# A minibinder against RNA polymerase subunit sigma-24

Target, sigma-24 from Hymenobacteraceae (possibly one domain): MGTPLLTQDQELHALLKTNEALFMETLFKQYYTLLCRTAVRFTKDTESAEDLVQEVFCKIWQNREVLEVTTSYKAYLVRSVTNQALNYIEKQKRLVLAEDTTPFESSLSANTTMELIAGTEMEGRIQQALEALPPQCRLIFEMSRFEELTYKEIADTLQLSPKTVENQMGKALRILREHLLMLFITSSFLAEVELSTKTLTFL

Starting binder: MPETFEEARENFKEALRGYKEAKASGDEELGDRAMDRLTKESFQLFHISISDPEQLRETIRLFKEGLGVVLSQ

In silico complex, binder last:
């Protein structure tokens, strides 16, 4: 009752056993904002990100009686949101293909500049590179780069050894390396277009 | 994870410089690690810069420099 001697995860483990409502409230208050920031990296809009995070919390509540988090609740939640976000991206990709047209981006009513057009081309290259990753490699890469998790935390959460996580990260980077050259080539071409535009303007 | 564009920009420049030095050394393992770092920092720099036209323009110029370094012997 004096000082808190338990880690944050140990306190959450205890709450899950003794007060499920307080467990959920504590988990939500502590991680909701982080998870939304994680999700928006994939959804590109706040409303969709909040929907994915709310779905994660709903699933935790539904499965609370069999929930087993052996390591870090942070890593578990980041994995859960990352998986939901990757599924969201895949579903959006299938919807575009099924329509067989290129609809205008929903926010294109804003100004369109050369930088926005260049950003869209480069983002397409980044998306292509990430899609080249095997699913486990992509999950590990995303968890490690944007959630500030250690390899040990990722390994414990995924039930892998730290060495396996390290090897999967290395594999991910070797695959992404192939796409890095294309990203740089695209940038070199776009830089030439920008210089030509500036020259015409000054003439 | 860098929190600012300036931090991401410096991380990329350090990674590029490290790759140039690793290539010059002839140490294959050092070169692989430097390329992994350059790959990581490149994706981070683009990600942070995408929403700001001035930052994206600078990122494009830095990636053009990166191409020259990667393609050189």
């Amino acid at each position: 009752m004096g000082t808190p001697l338990l880690t944050q995860d140990q306190e959450l483990h205890a709450l899950l056993k003794t007060n499920e409502a307080l467990f959920m409230e504590t988990l939500f208050k502590q991680y909701y904002t982080l998870l939304c920031r994680t999700a928006v990296r994939f959804t590109k809009d706040t409303e969709s990100a909040e929907d994915l995070v709310q779905e994660v919390f709903c699933k935790i509540w539904q499965n609370r009686e069999v929930l087993e988090v052996t390591t870090s609740y942070k890593a578990y939640l980041v994995r859960s949101v990352t998986n939901q976000a990757l599924n969201y991206i895949e579903k959006q990709k299938r919807l575009v293909l099924a329509e067989d047209t290129t609809p205008f981006e929903s926010s294109l009513s804003a100004n369109t500049t050369m930088e926005l057009i260049a950003g869209t081309e480069m983002e397409g290259r980044i998306q292509q590179a990430l899609e080249a990753l095997p699913p486990q490699c992509r999950l590990i890469f995303e968890m490690s780069r944007f959630e500030e998790l250690t390899y040990k935390e990722i390994a414990d959460t995924l039930q892998l050894s730290p060495k396996t996580v390290e090897n999967q990260m290395g594999k991910a980077l070797r695959i992404l390396r192939e796409h890095l050259l294309m990203l740089f080539i695209t940038s070199s071409f776009l830089a030439e277009v920008e210089l030509s535009t500036k020259t015409l303007t000054f003439l | 994870m860098p929190e600012t564009f300036e931090e991401a920009r410096e991380n990329f420049k350090e990674a590029l410089r490290g790759y140039k030095e690793a290539k010059a050394s002839g140490d294959e393992e050092l070169g692989d690690r430097a390329m992994d770092r350059l790959t990581k920092e490149s994706f981070q720099l683009f990600h942070i810069s995408i929403s700001d036209p001035e930052q994206l323009r600078e990122t494009i110029r830095l990636f053009k420099e990166g191409l020259g370094v990667v393609l050189s012997q």

The target site is mostly helical. Met122, Ile126, Leu173, Leu176, Leu180, Leu183 and Phe184 form a hydrophobic surface, accompanied by the charged Glu115, Arg145, Glu148, Arg177 and Glu194. The 73-residue binder meets it mainly through helices 2 and 3.

All structures and outcomes here come from prediction, and none is measured. Each design is built from the baseline, the best design so far, and compared with it.

## Helix 2 and the loops

Problem: How does the swap K40Q, in binder helix 2, fare?

Solution: It ranks better and becomes the baseline. Lys40 makes a backbone hydrogen bond with target Arg145, whereas Gln40 rests against target Arg145 and Leu173. Binder Phe43 gains target Phe141, while several neighbors lose contacts. This mixed exchange does not clearly explain the gain.

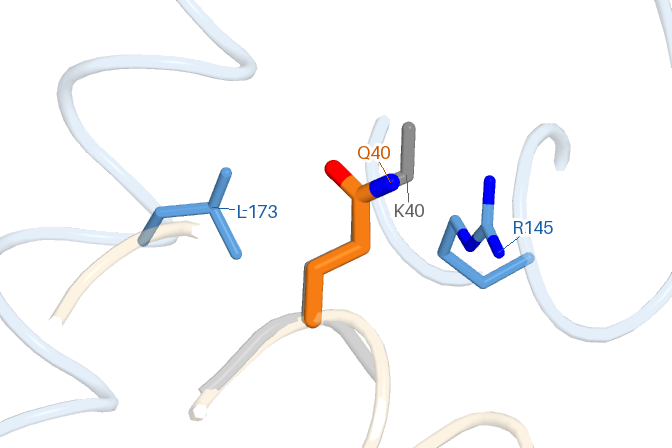
K40Q is shown with the old side chain in gray, the new one in orange, and target Arg145 and Leu173 in blue. Throughout, dashed lines are the polar contacts of just the one model drawn; the description keeps to bonds found in a majority of the models.

Problem: What does E3I do in the binder's N-terminal loop?

Solution: Predicted binding is improved, and the swap is kept. Glu3 has no stable partner, but Ile3 lies against target Glu148 and forms a backbone hydrogen bond with it. Removing a negative charge plausibly lets the loop approach this acidic residue.

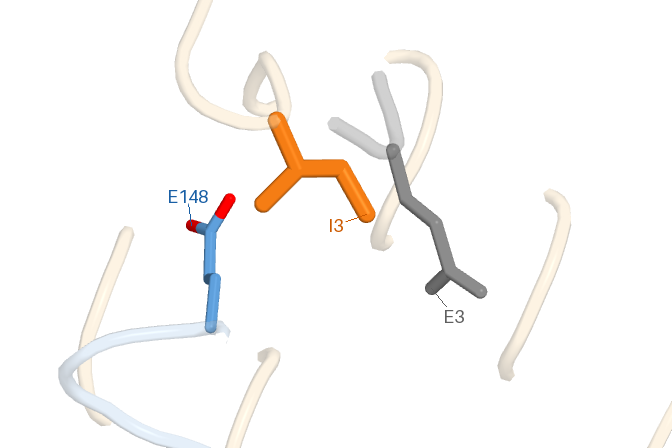
E3I is shown beside target Glu148.

Problem: What happens when Q40K and H47Y are combined in helix 2?

Solution: The design ranks worse, so the baseline stays. Lys40 touches the same target residues as Gln40. Tyr47 retains the histidine's contact with target Phe146 and adds Ile126 and Leu130. These contacts do not explain the loss, and either swap could contribute.

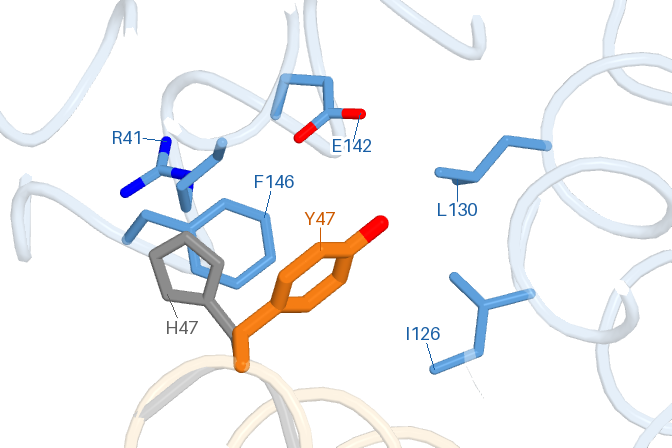
H47Y is shown with target Ile126, Leu130 and Phe146.

Problem: How does S51Y, in the loop after helix 2, compare?

Solution: Predicted binding is essentially unchanged, and the swap is not adopted. Ser51 has no lasting target contact, while Tyr51 reaches target Val40. Elsewhere, binder Arg57 stops packing against target Glu194.

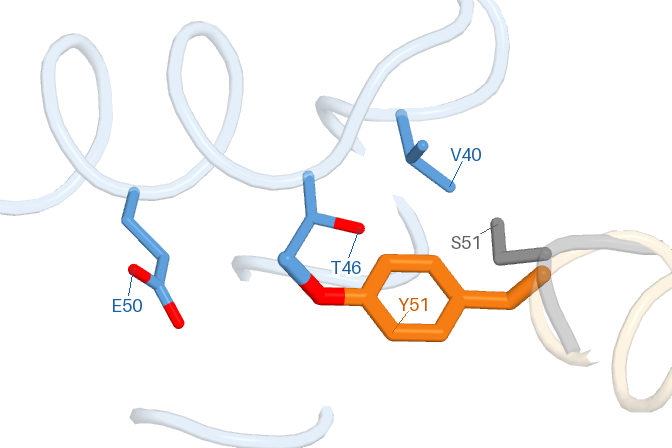
S51Y is shown with target Val40, Thr46 and Glu50.

## The face formed by helices 2 and 3

Problem: What follows from D36W with I50S, both in helix 2?

Solution: The pair comes out far behind in the prediction and is dropped. Asp36 touches target Leu173 and forms a salt bridge with Arg177. The new design docks differently, placing Trp36 against target Ile126 and Leu180. Ile50's contact with target Gly119 disappears, and Ser50 only grazes target Glu194 and Lys198. Losing the salt bridge may matter, but neither swap is tested alone.

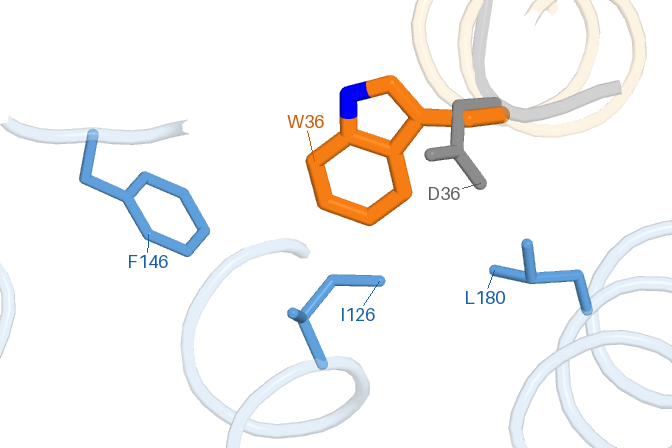
D36W is shown with target Ile126, Phe146 and Leu180.

Problem: Where does G66L, in helix 3, rank?

Solution: It ranks far worse and is set aside. Gly66 scarcely reaches target Phe184, whereas Leu66 sits against it. However, binder Phe12 loses that same phenylalanine, binder Leu38 loses target Leu180, and binder Ile3 stops packing against target Glu148. The added bulk probably crowds out existing packing.

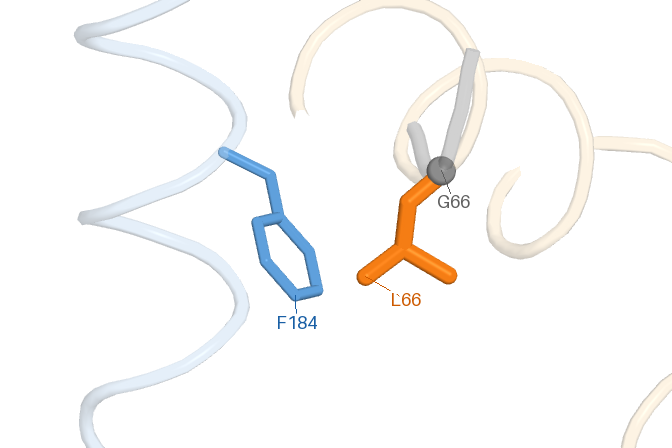
G66L is shown beside target Phe184.

Problem: What is the effect of F46L in helix 2?

Solution: It outperforms the baseline in silico and is carried forward. Leu46 keeps the phenylalanine's contacts with target Met122 and Ile126 and exchanges Glu123 for Leu183. Binder Ile50 gains target Met122, binder Leu56 gains target Ala118, and binder Asp32 adds a backbone hydrogen bond with target Arg177. The smaller hydrophobic side chain may let the helices settle more snugly.

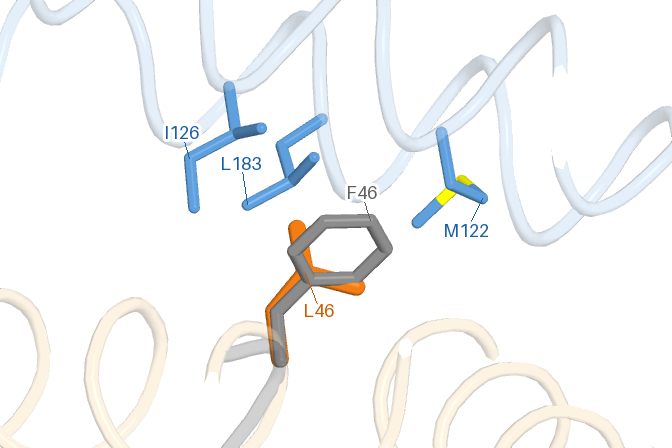
F46L is shown with target Met122, Ile126 and Leu183.

Problem: How do D36Y in helix 2 and R57H in helix 3 fare together?

Solution: Predicted binding is greatly reduced, and neither is kept. Tyr36 gives up the salt bridge to target Arg177, instead touching target Phe141 and Leu176 and hydrogen bonding with Arg145. Arg57 pairs with target Glu115 and Glu194, but His57 finds no steady partner. The binder shifts, and its Asp32 also loses target Arg177. Broken charge pairs on both helices are a likely cause.

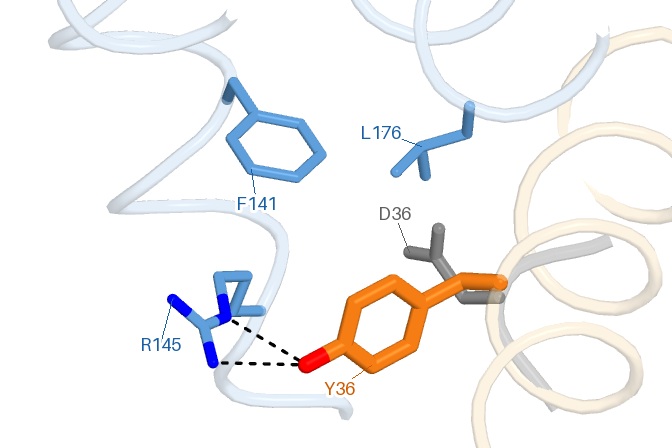
D36Y is shown with target Phe141, Arg145 and Leu176.

Problem: What about L38S in helix 2 with L56F in helix 3?

Solution: This design ranks far worse, leaving the baseline in place. Leu38 normally contacts target Leu180, and Leu56 contacts target Ala118 and Met122. The variant cannot be placed reliably, so its contacts are unknown. Serine may remove hydrophobic support, or phenylalanine may be too bulky.

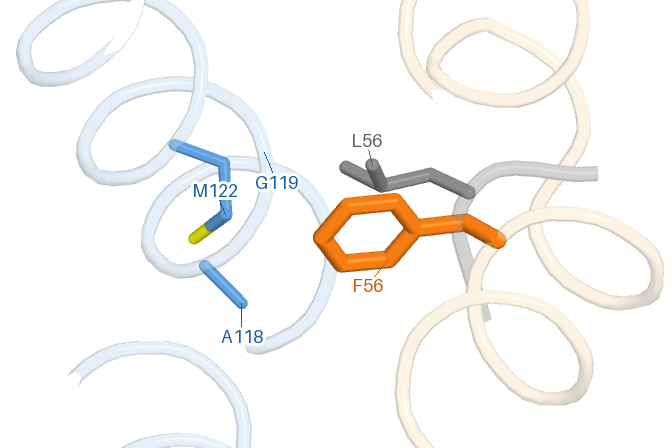
L56F is shown with target Ala118, Gly119 and Met122.

Problem: How does D36V in helix 2 perform alongside I60M in helix 3?

Solution: The pair underperforms by a wide margin in silico and is discarded. Val36 cannot form the salt bridge and only brushes target Phe141, Leu173 and Leu176. Ile60 contacts target Met122, Ser187, Leu190 and Ala191, of which Met60 retains only Ala191. The binder shifts, again separating its Asp32 from target Arg177. Replacing Asp36 repeatedly accompanies a changed pose, though always with a second swap.

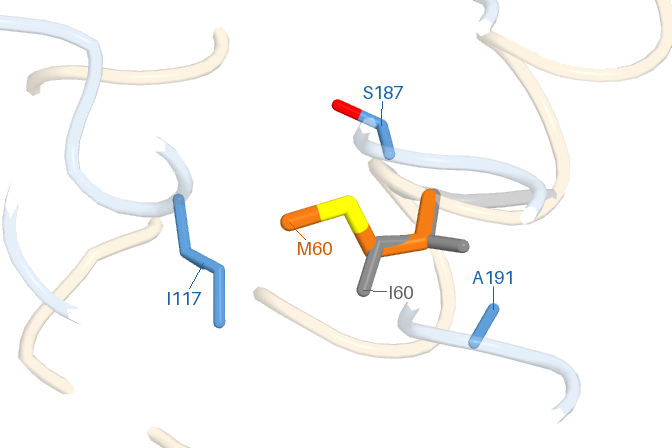
I60M is shown with target Ile117, Ser187 and Ala191.

Problem: What does L56V do in helix 3?

Solution: It comes out about level in the prediction, so Leu56 stays. The shorter valine gives up target Ala118 and Met122 and just skims Gly119, suggesting that the leucine's contacts contribute little.

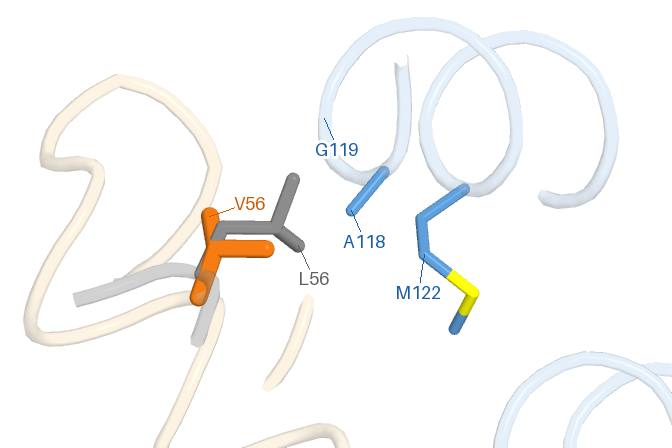
L56V is shown with target Ala118, Gly119 and Met122.

## Along helix 2 and its surroundings

Problem: How does D32Y, early in helix 2, compare?

Solution: Predicted binding is sharply reduced, and Asp32 remains. The aspartate has a salt bridge and a backbone hydrogen bond with target Arg177. Tyr32 instead lies against target Tyr151, Met169, Gly170 and Leu173. Binder Ile3 also loses its hydrogen bond with target Glu148, and binder Arg57 its bridge to target Glu194. Aromatic packing apparently cannot replace the charge pair.

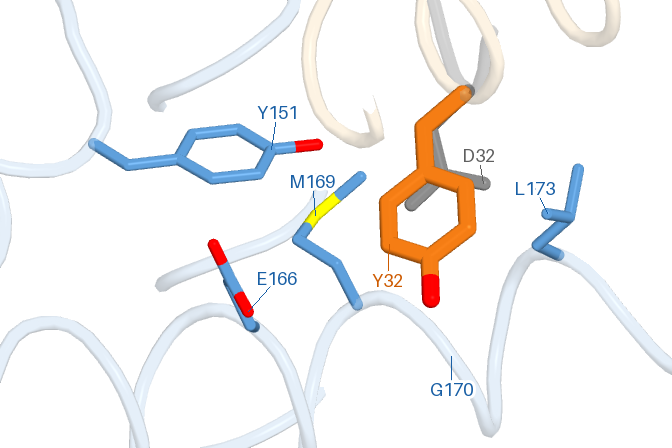
D32Y is shown with target Tyr151, Met169, Gly170 and Leu173.

Problem: What if D32Y comes with L67V in helix 3?

Solution: The design comes out far behind in the prediction and is not kept. In a different pose, Tyr32 again trades target Arg177 for the same partners, adding a hydrogen bond to the backbone of target Gly170. Val67 keeps target Phe184 but loses Ile185. Since D32Y alone costs so much, the effect of L67V is unclear.

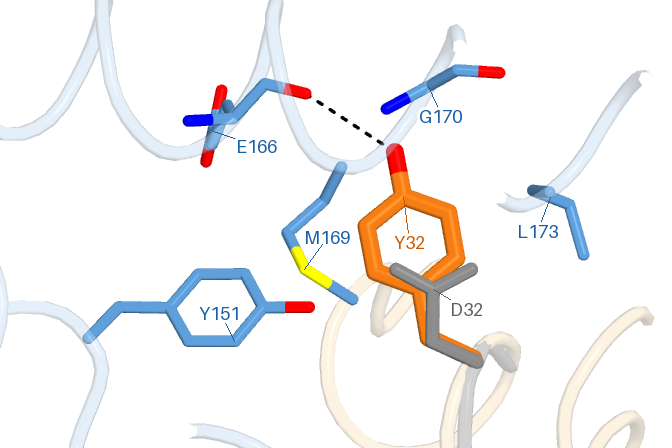
D32Y is shown among target Tyr151, Glu166, Met169, Gly170 and Leu173.

Problem: What results from T39I in helix 2 with S51Y in the following loop?

Solution: The pair comes out ahead in the prediction and becomes the baseline. Thr39 touches target Leu173 and Leu176, and Ile39 extends this to Arg177 and Leu180. Tyr51, unlike serine, reaches target Val40. Binder Gln40, Phe43 and His47 gain target Met169, Phe146 and Arg41 respectively, although binder Asp32 loses its backbone hydrogen bond. S51Y alone is neutral on an earlier baseline, so isoleucine's fit among the target leucines is the likelier cause.

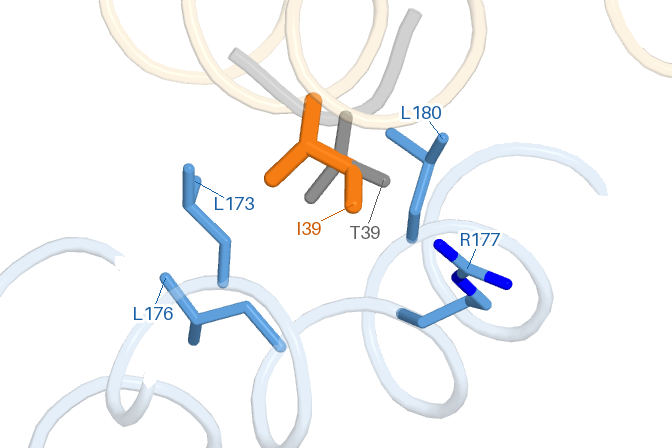
T39I is shown with target Leu173, Leu176, Arg177 and Leu180.

Problem: Where does the loop swap Y51V rank?

Solution: It ranks about the same, and Tyr51 stays. Both side chains touch target Val40, so the aromatic ring seems dispensable.

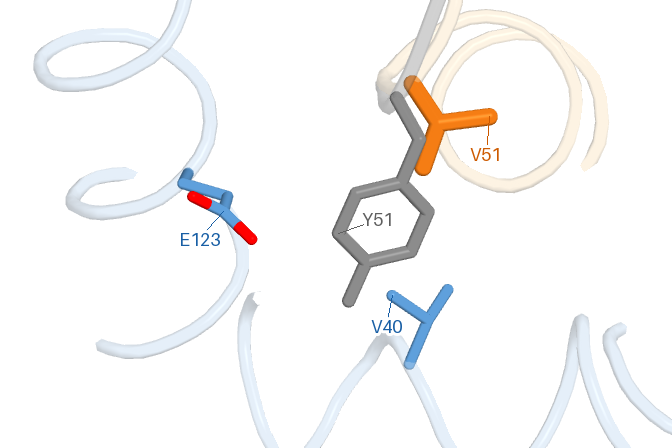
Y51V is shown with target Val40 and Glu123.

Problem: How does Q40K in helix 2 fare on this baseline?

Solution: Predicted binding is about unchanged, and Gln40 is retained. Lys40 keeps target Arg145 and Leu173, loses Met169 and adds a backbone hydrogen bond with Arg145. Binder Phe43 loses target Phe146. Glutamine's earlier advantage seems to depend on the surrounding sequence.

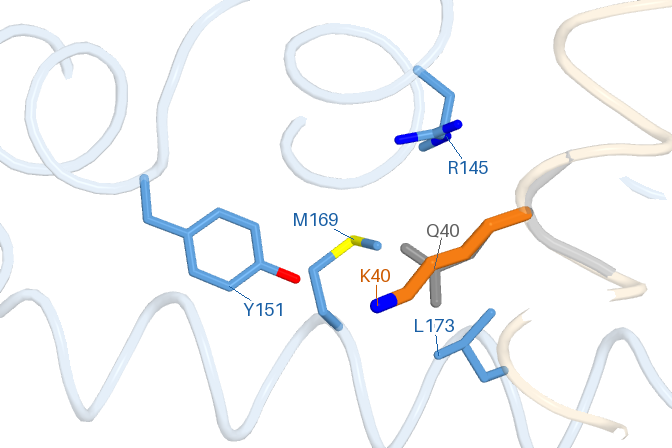
Q40K is shown with target Arg145, Tyr151, Met169 and Leu173.

## The whole interface

The best design carries E3I, T39I, K40Q, F46L and S51Y. It ranks far better than the start, and its interface is predicted with confidence.

Its sequence: MPITFEEARENFKEALRGYKEAKASGDEELGDRAMDRLIQESFQLLHISIYDPEQLRETIRLFKEGLGVVLSQ

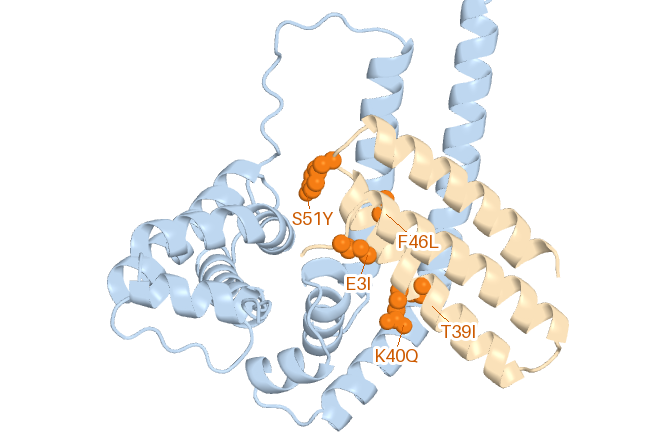
The complex is shown with the target in pale blue, the binder in pale orange, and side chains that differ from the start as orange spheres.

The predictions favor a hydrophobic center, with binder Ile39 against target Leu173, Leu176 and Leu180, and binder Leu46 against target Met122, Ile126 and Leu183. Binder Leu38, Phe43 and Ile60 extend this surface, while Phe12, Phe63, Leu67 and Val70 surround target Phe184.

Around that center, they favor complementary charges: acidic binder residues 32 and 36 facing target Arg177, and binder Arg57 facing target Glu115 and Glu194. Of these, only position 32 is tested alone. Near target Glu148, isoleucine is preferred to glutamate at binder position 3.

The binder tolerates tyrosine or valine at 51, leucine or valine at 56 and, in some contexts, lysine at 40. The predictions argue against bulk at Gly66 and against trading salt bridges for extra packing.